Nanobody design against ribonuclease VapC

The target is ribonuclease VapC from Actinomycetes.

Target sequence: MIVVGDTSGLVAAFNPADEEHSRARAVLQEAALTVLSPLVLLEIEHVTTRNINRDAAYAVNDWLLAQERGGRIAIAEVTAEVLRVARQVQRRYAALKLDLTDATNVALAERYETADILTLDRRDFRAVAPLTAHDAFRVLPDDF

Starting nanobody, numbered sequentially along the chain: EVQLVESGGGLVQAGGSLRLSCVASGITSGMDYMAWYRQPPGNERDWVATIYGDRKAYADSVKGRFTVSRDNAKNTLYLQMNSLEPEDTATYYCWDLESDIWGQGTLVTVSS

Computed backbone of the complex, before any changes:
């Protein structure tokens, strides 16, 4: 499967002390490809810096780039076209007040033809319909 | 199967030094991203240090006192701990990102 990685799910998958670690890590192990946006990469750096420190965040960044070279992770292009789709999602679901990162993940799920999202922030992705022909997002790891 | 075995813990007086070892066995290709964690008595596991390639990162509480290193020929991760303080008392664990495996831990006790 192809999975779009959100910040909360990826941070849990990389933190062995997180209570959700084993479940989030299982998603990465099952995925043939994990897709993340540069916006998610920036948020991982921010969260890791806040929770641990900057040097730990740099180590995570370097490891993610090595996984991209190995083909297990794709760092997606986020063009103006992708961002226009993300803005349409934000307008359509204005009451949810989706941030640009979440809306970009919805746009990338369409681009990669997947409904699989790795996230611990379940409510928003339960409420948003995929832009593909899928009826609903599969919110992983919960929907395993 | 990957296994990690920590050693080198013990009782040491404040200001002293210890070197911890974590010996990896089994299939060790891809063991590039490794970390030390510690669990003080009655507390959660806290991050101590990470090594990935030539990049090293340290918790603020240990920076300048602890050094992480690796000997690839021996499949061994080290934690050199200098200027030990009573708050460094904990069980120390190594962890490998790729295999997602912990060692069994080694106890360090720092007396005042």
């Amino acid at each position: 499967m192809i999975v779009v990685g959100d910040t909360s799910g990826l941070v849990a998958a990389f933190n062995p002390a997180d209570e959700e670690h084993s479940r989030a890590r299982a998603v990465l192990q099952e995925a043939a490809l994990t897709v993340l946006s540069p916006l998610v990469l920036l948020e991982i750096e921010h969260v890791t810096t806040r929770n641990i420190n900057r040097d730990a965040a740099y180590a995570v960044n370097d490891w993610l780039l090595a996984q991209e070279r190995g083909g297990r992770i794709a760092i997606a292009e986020v063009t103006a076209e992708v961002l226009r789709v993300a803005r349409q999602v934000q307008r359509r679901y204005a009451a949810l007040k989706l941030d640009l990162t979440d809306a970009t993940n919805v746009a990338l799920a369409e681009r990669y033809e997947t409904a699989d999202i790795l996230t611990l922030d379940r409510r928003d992705f339960r409420a948003v319909a995929p832009l593909t022909a899928h009826d609903a997002f599969r919110v992983l790891p919960d929907d395993f | 199967e990957v296994q990690l075995v920590e050693s080198g813990g013990g009782l040491v007086q404040a200001g002293g030094s210890l070197r911890l070892s974590c010996v990896a066995s089994g299939i060790t290709s891809g063991m590039d991203y490794m970390a030390w964690y510690r669990q003080p008595p009655g507390n959660e596991r806290d991050w101590v240090a990470t090594i990935y390639g030539d990049r090293k990162a340290y918790a603020d509480s240990v920076k300048g006192r602890f050094t992480v290193s690796r000997d690839n020929a021996k499949n061994t991760l080290y934690l050199q701990m200098n200027s030990l303080e009573p708050e460094d008392t904990a069980t120390y664990y190594c962890w490998d990102l790729e295999s997602d495996i912990w060692g069994q831990g080694t106890l360090v006790t720092v007396s005042s």

Nothing here has been tested at the bench, so all structures and all effects on binding are computed predictions.

Carrying A57R, the binder is predicted to bind far worse than the parent, which at this point is the starting design. A57, in CDR2, rests against the target's D55, and with arginine there the complex cannot be modelled reliably. A positive charge might seem a good match for an aspartate, but this long, flexible side chain may not fit the space. The parent keeps A57.

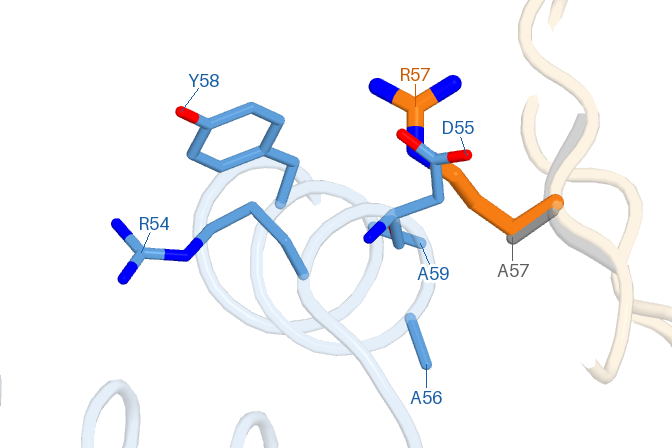
A57R laid onto the parent's pose near the target's D55, Y58 and A59, with the old side chain in gray, the new one in orange and target residues in blue. Throughout, dashed lines are the polar contacts of just the one model drawn; a bond that most other predictions lack is treated as absent in the text.

With E98F, the modelled binder may well bind the target much less avidly. In the parent, E98 of CDR3 forms a salt bridge with the target's R72 and a backbone hydrogen bond to its R25. The variant finds no dependable docking position. Phenylalanine removes the charge and brings a bulky, nonpolar ring into polar surroundings, and either could be responsible. The swap is dropped.

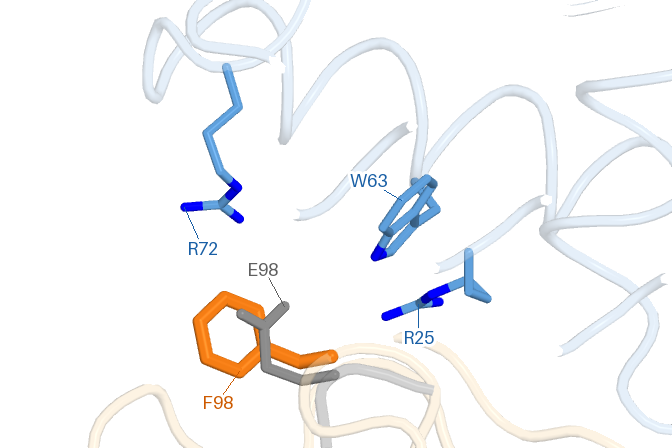
E98F with the target's R25, W63 and R72.

The complex between the target and the W95F variant is predicted to be tighter than the parent's. Both rings lie against the target's P16 from this CDR3 position, so the visible changes are elsewhere. The binder's D60 gains a hydrogen bond to the target's N53, while the binder's Y33, Y52 and R55 lose touch with the target's A59, W63 and Y58, respectively. The smaller ring may let the nanobody settle differently while still covering the proline. W95F becomes the parent.

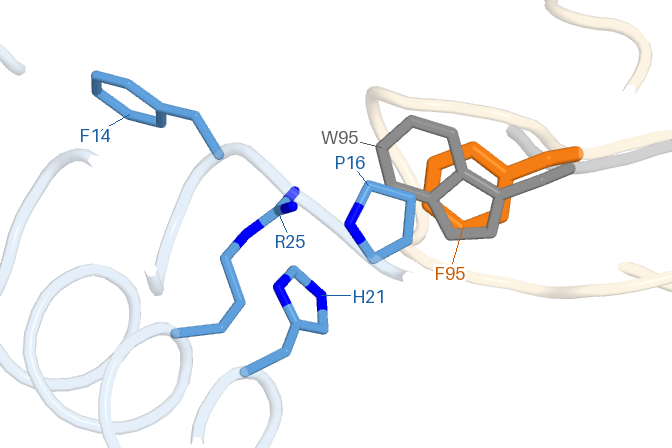
W95F with the target's F14, P16, H21 and R25.

Binding-wise, the Y58W variant is predicted to be impaired. The binder's Y58, in CDR2, hydrogen-bonds to the target's N53 through its backbone, and tryptophan does the same. Neither side chain touches the target, so the contacts do not explain the decline. The parent keeps its tyrosine.

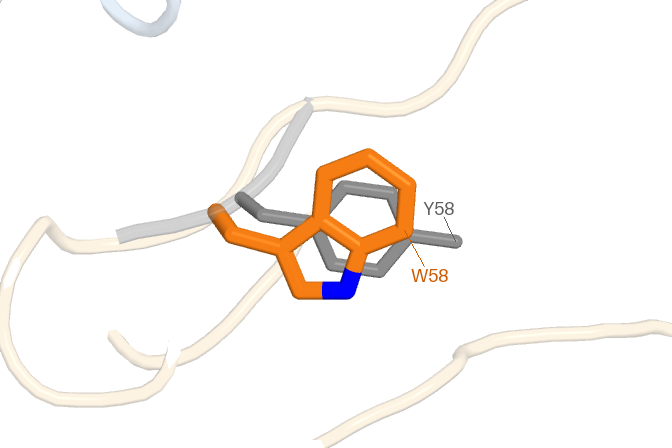
Y58W in the binder, with no target residue close enough to be drawn.

Against the target, A57Y makes for a better binder in the prediction. Where alanine meets only the target's D55, tyrosine lies along the target's D55, Y58 and A59 and hydrogen-bonds to its D62. Nearby, the binder's Y33 gains a hydrogen bond to the backbone of A59, its W47 meets D55, and its T50 meets A59 as its Y52 leaves that residue. A flat ring with a polar tip plausibly suits this helix, covering its surface while reaching a carboxylate. The swap is carried forward alongside W95F.

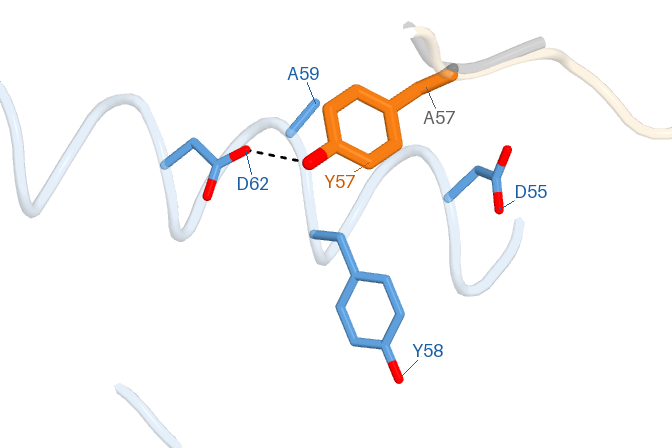
A57Y with the target's D55, Y58, A59 and D62.

Carrying L97Q, the binder is expected to bind far better than the parent. L97, in CDR3, touches the target's W63 and makes a backbone hydrogen bond to its R25. Glutamine preserves both interactions, and also lies against the target's F14 and hydrogen-bonds to that residue's backbone. The binder's Y33 now reaches F14 too. The likely advantage is that glutamine can rest on aromatic neighbours while its amide satisfies a backbone group, which leucine's side chain cannot do. The new parent is W95F/A57Y/L97Q.

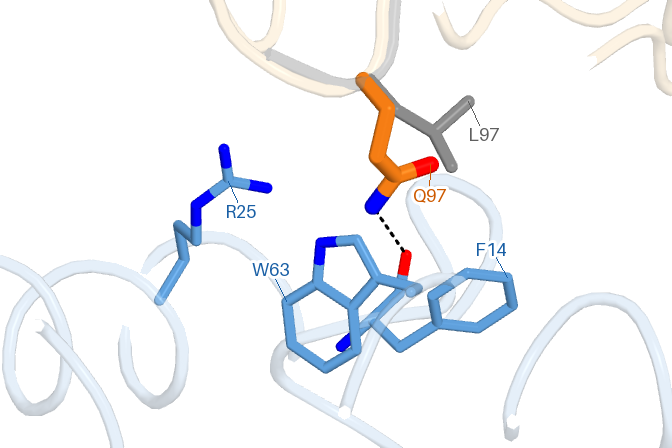
L97Q with the target's F14, R25 and W63.

With Y57M, the binder may well hold the target much less avidly, according to the prediction. The parent's tyrosine spans the target's D55, Y58 and A59 and bonds to D62, whereas the methionine variant yields no trustworthy model of the complex. Methionine has length, but presumably cannot stand in for the rigid ring and its hydroxyl. Y57 stays.

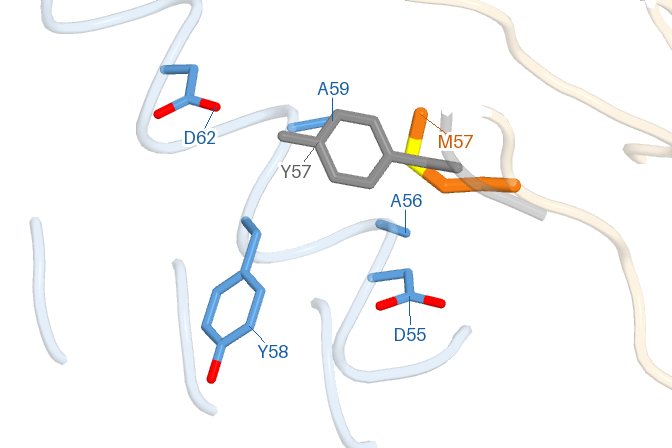
Y57M with the target's D55, A56, Y58, A59 and D62.

The complex between the target and the R55I variant is computed to be much less tight than the parent's. The binder's R55, in CDR2, sits against the target's D62 and forms a salt bridge with it. With isoleucine, the nanobody's placement becomes uncertain. A short, nonpolar side chain probably leaves that carboxylate without its countercharge. The parent retains R55.

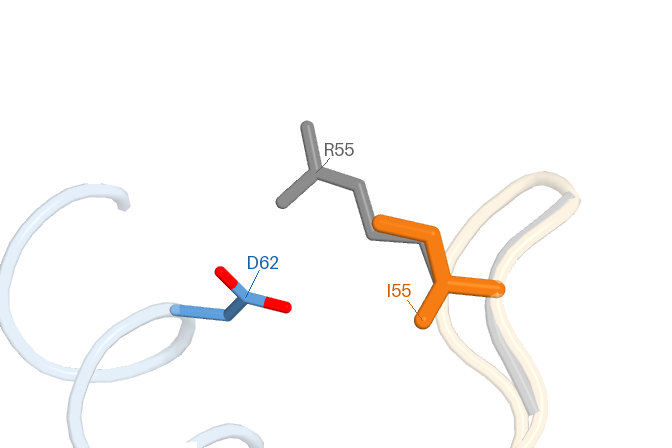
R55I laid onto the parent's pose beside the target's D62.

Binding-wise, the Y33D variant is expected to be severely impaired. Y33, in CDR1, touches the target's F14 and W63 and hydrogen-bonds to the backbone of its A59. No convincing bound arrangement emerges with aspartate. It is likely too short to make these contacts, and it brings a negative charge to a largely nonpolar patch bordered by the target's D62. The swap is discarded.

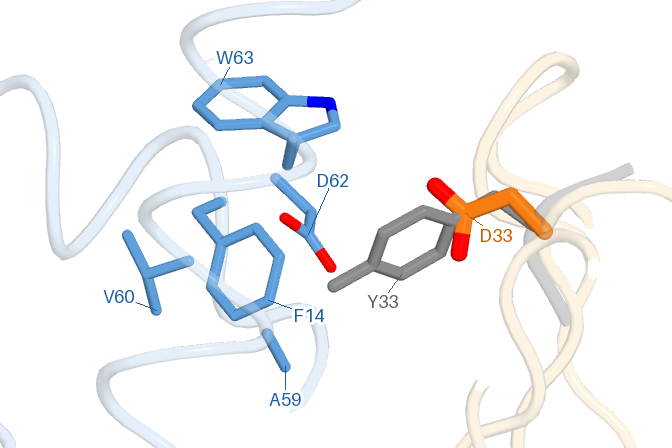
Y33D laid onto the parent's pose near the target's F14, A59, V60, D62 and W63.

Against the target, Y57H makes for a much worse predicted binder. Like tyrosine, histidine lies along the target's D55, Y58 and A59 and hydrogen-bonds to D62, so the contacts alone do not account for the drop. The smaller, more polar ring may cover the surface less well, and evidently the same partners need not give the same predicted affinity. The parent is unchanged.

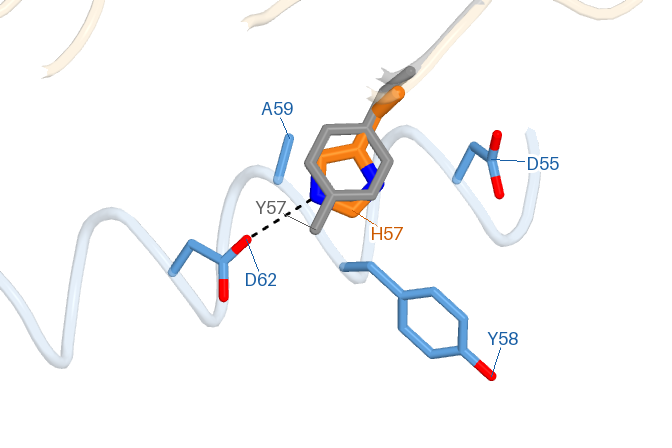
Y57H with the target's D55, Y58, A59 and D62.

Carrying Y57L, the binder is modelled as binding far worse than the parent. Tyrosine's fit along the target's helix from D55 to D62 gives way to a complex too uncertain to interpret. Leucine is branched rather than flat and cannot hydrogen-bond to D62 through its side chain. As with methionine, nonpolar bulk appears to be a poor substitute, and Y57 is kept.

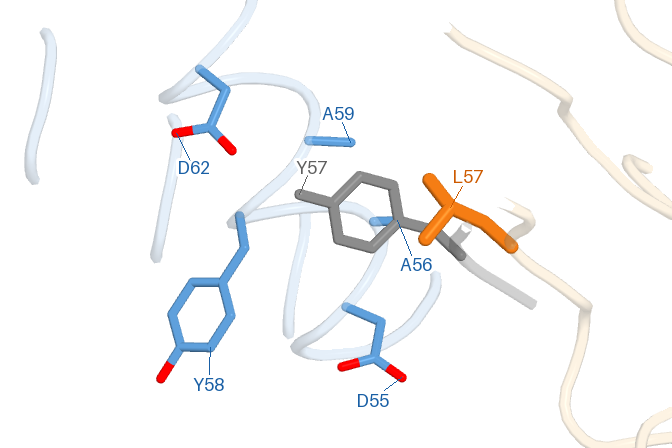
Y57L with the target's D55, A56, Y58, A59 and D62.

With Y57 still in place, Q97V may well leave the binder much less avid for the target, going by the model. Valine retains the backbone hydrogen bond to the target's R25, but loses glutamine's hydrogen bond to F14 and its contacts with F14 and W63. The binder's Y33 also parts from F14. Together with the leucine result, this suggests that the position benefits from both reach and a polar end. Q97 remains in the parent.

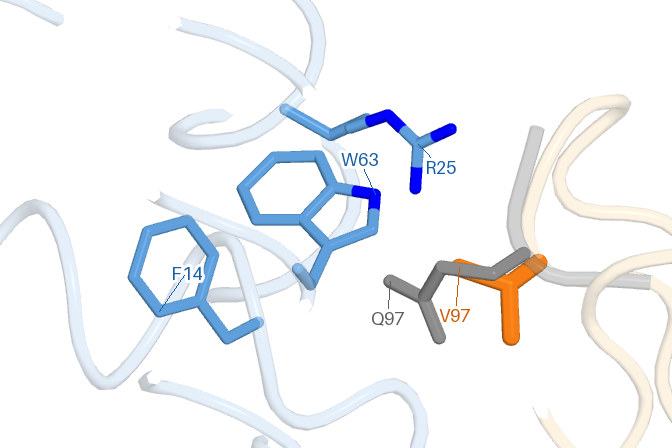
Q97V with the target's F14, R25 and W63.

The complex between the target and the E98T variant is predicted to be about as tight as the parent's. In this parent, E98 no longer forms a salt bridge with the target's R72 and contributes only its backbone hydrogen bond to R25, which threonine also makes. The charge therefore seems dispensable here. That hints that phenylalanine's bulk or nonpolar character was the earlier problem, although that swap was made in a different parent. With no clear gain, E98 stays.

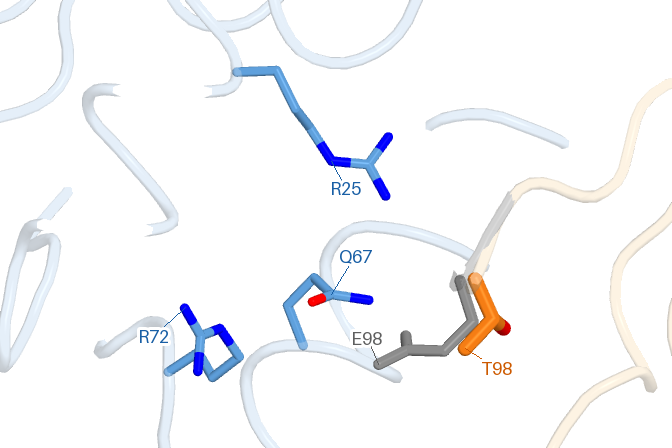
E98T with the target's R25, Q67 and R72.

Binding-wise, the Y57T variant comes out heavily impaired in the prediction. The parent's ring covers the target's D55, Y58 and A59, but with threonine the model cannot settle on a binding mode. Threonine does have a hydroxyl, though probably on too short a side chain to reach the target's D62. The swap is not adopted.

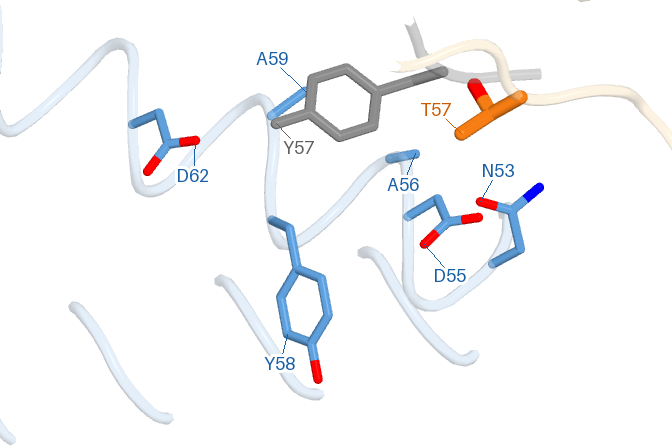
Y57T with the target's N53, D55, A56, Y58, A59 and D62.

Against the target, Y57V is predicted to make for a worse binder. Valine touches only the target's D55, giving up Y58, A59 and the hydrogen bond to D62. The binder's Y52 steps in to meet A59 and bond to D62, while its Y33, W47 and R55 lose close contact with the target's F14, D55 and D62, respectively. Partial compensation by Y52 may be why the decline is milder than with the other replacements for Y57. The parent keeps tyrosine.

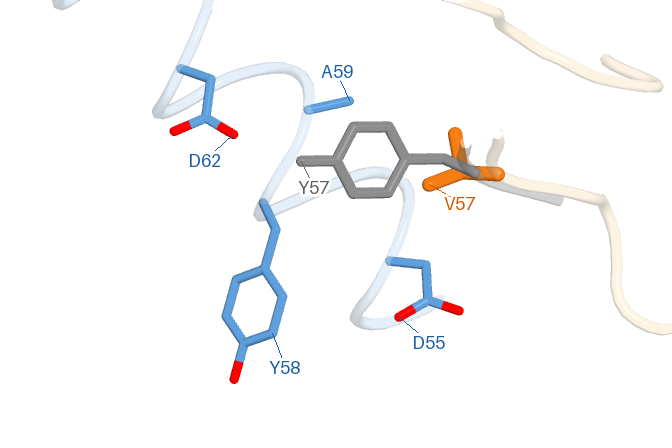
Y57V with the target's D55, Y58, A59 and D62.

The best design overall is W95F/A57Y/L97Q, which is predicted to bind far better than the starting nanobody and has a confidently modelled interface.

Final sequence: EVQLVESGGGLVQAGGSLRLSCVASGITSGMDYMAWYRQPPGNERDWVATIYGDRKYYADSVKGRFTVSRDNAKNTLYLQMNSLEPEDTATYYCFDQESDIWGQGTLVTVSS

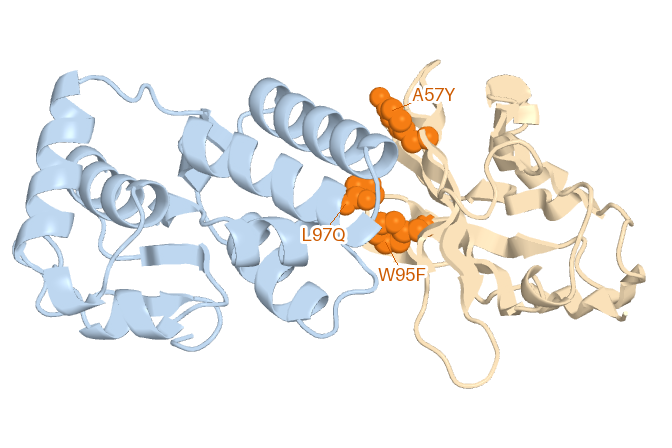
The whole final complex, with the target in pale blue, the binder in pale orange and the side chains that differ from the start as orange spheres.

On this target, the predictions favor side chains that combine close surface contact with a well-placed polar group. Along the target's helix from D55 to W63, that means tyrosine at binder position 57, with arginine at 55 to pair with D62. At the target's F14 and W63, it means tyrosine at 33 and glutamine at 97, each also bonding to the target's backbone. Over the target's P16, phenylalanine is preferred to tryptophan at 95. The binder's Y37 and W102 also cover P16, its W47, D60 and K63 engage the stretch from I52 to A56, and its D100 meets H21 and R25, though none of these is varied here.

Binder positions 58 and 98 bond through their backbones, yet their side chains still matter: threonine is tolerated at 98, whereas phenylalanine there and tryptophan at 58 weaken predicted binding. The predictions also argue against aspartate at 33, isoleucine at 55, aliphatic side chains at 97, and every alternative to tyrosine tried at 57, even histidine with its matching contacts.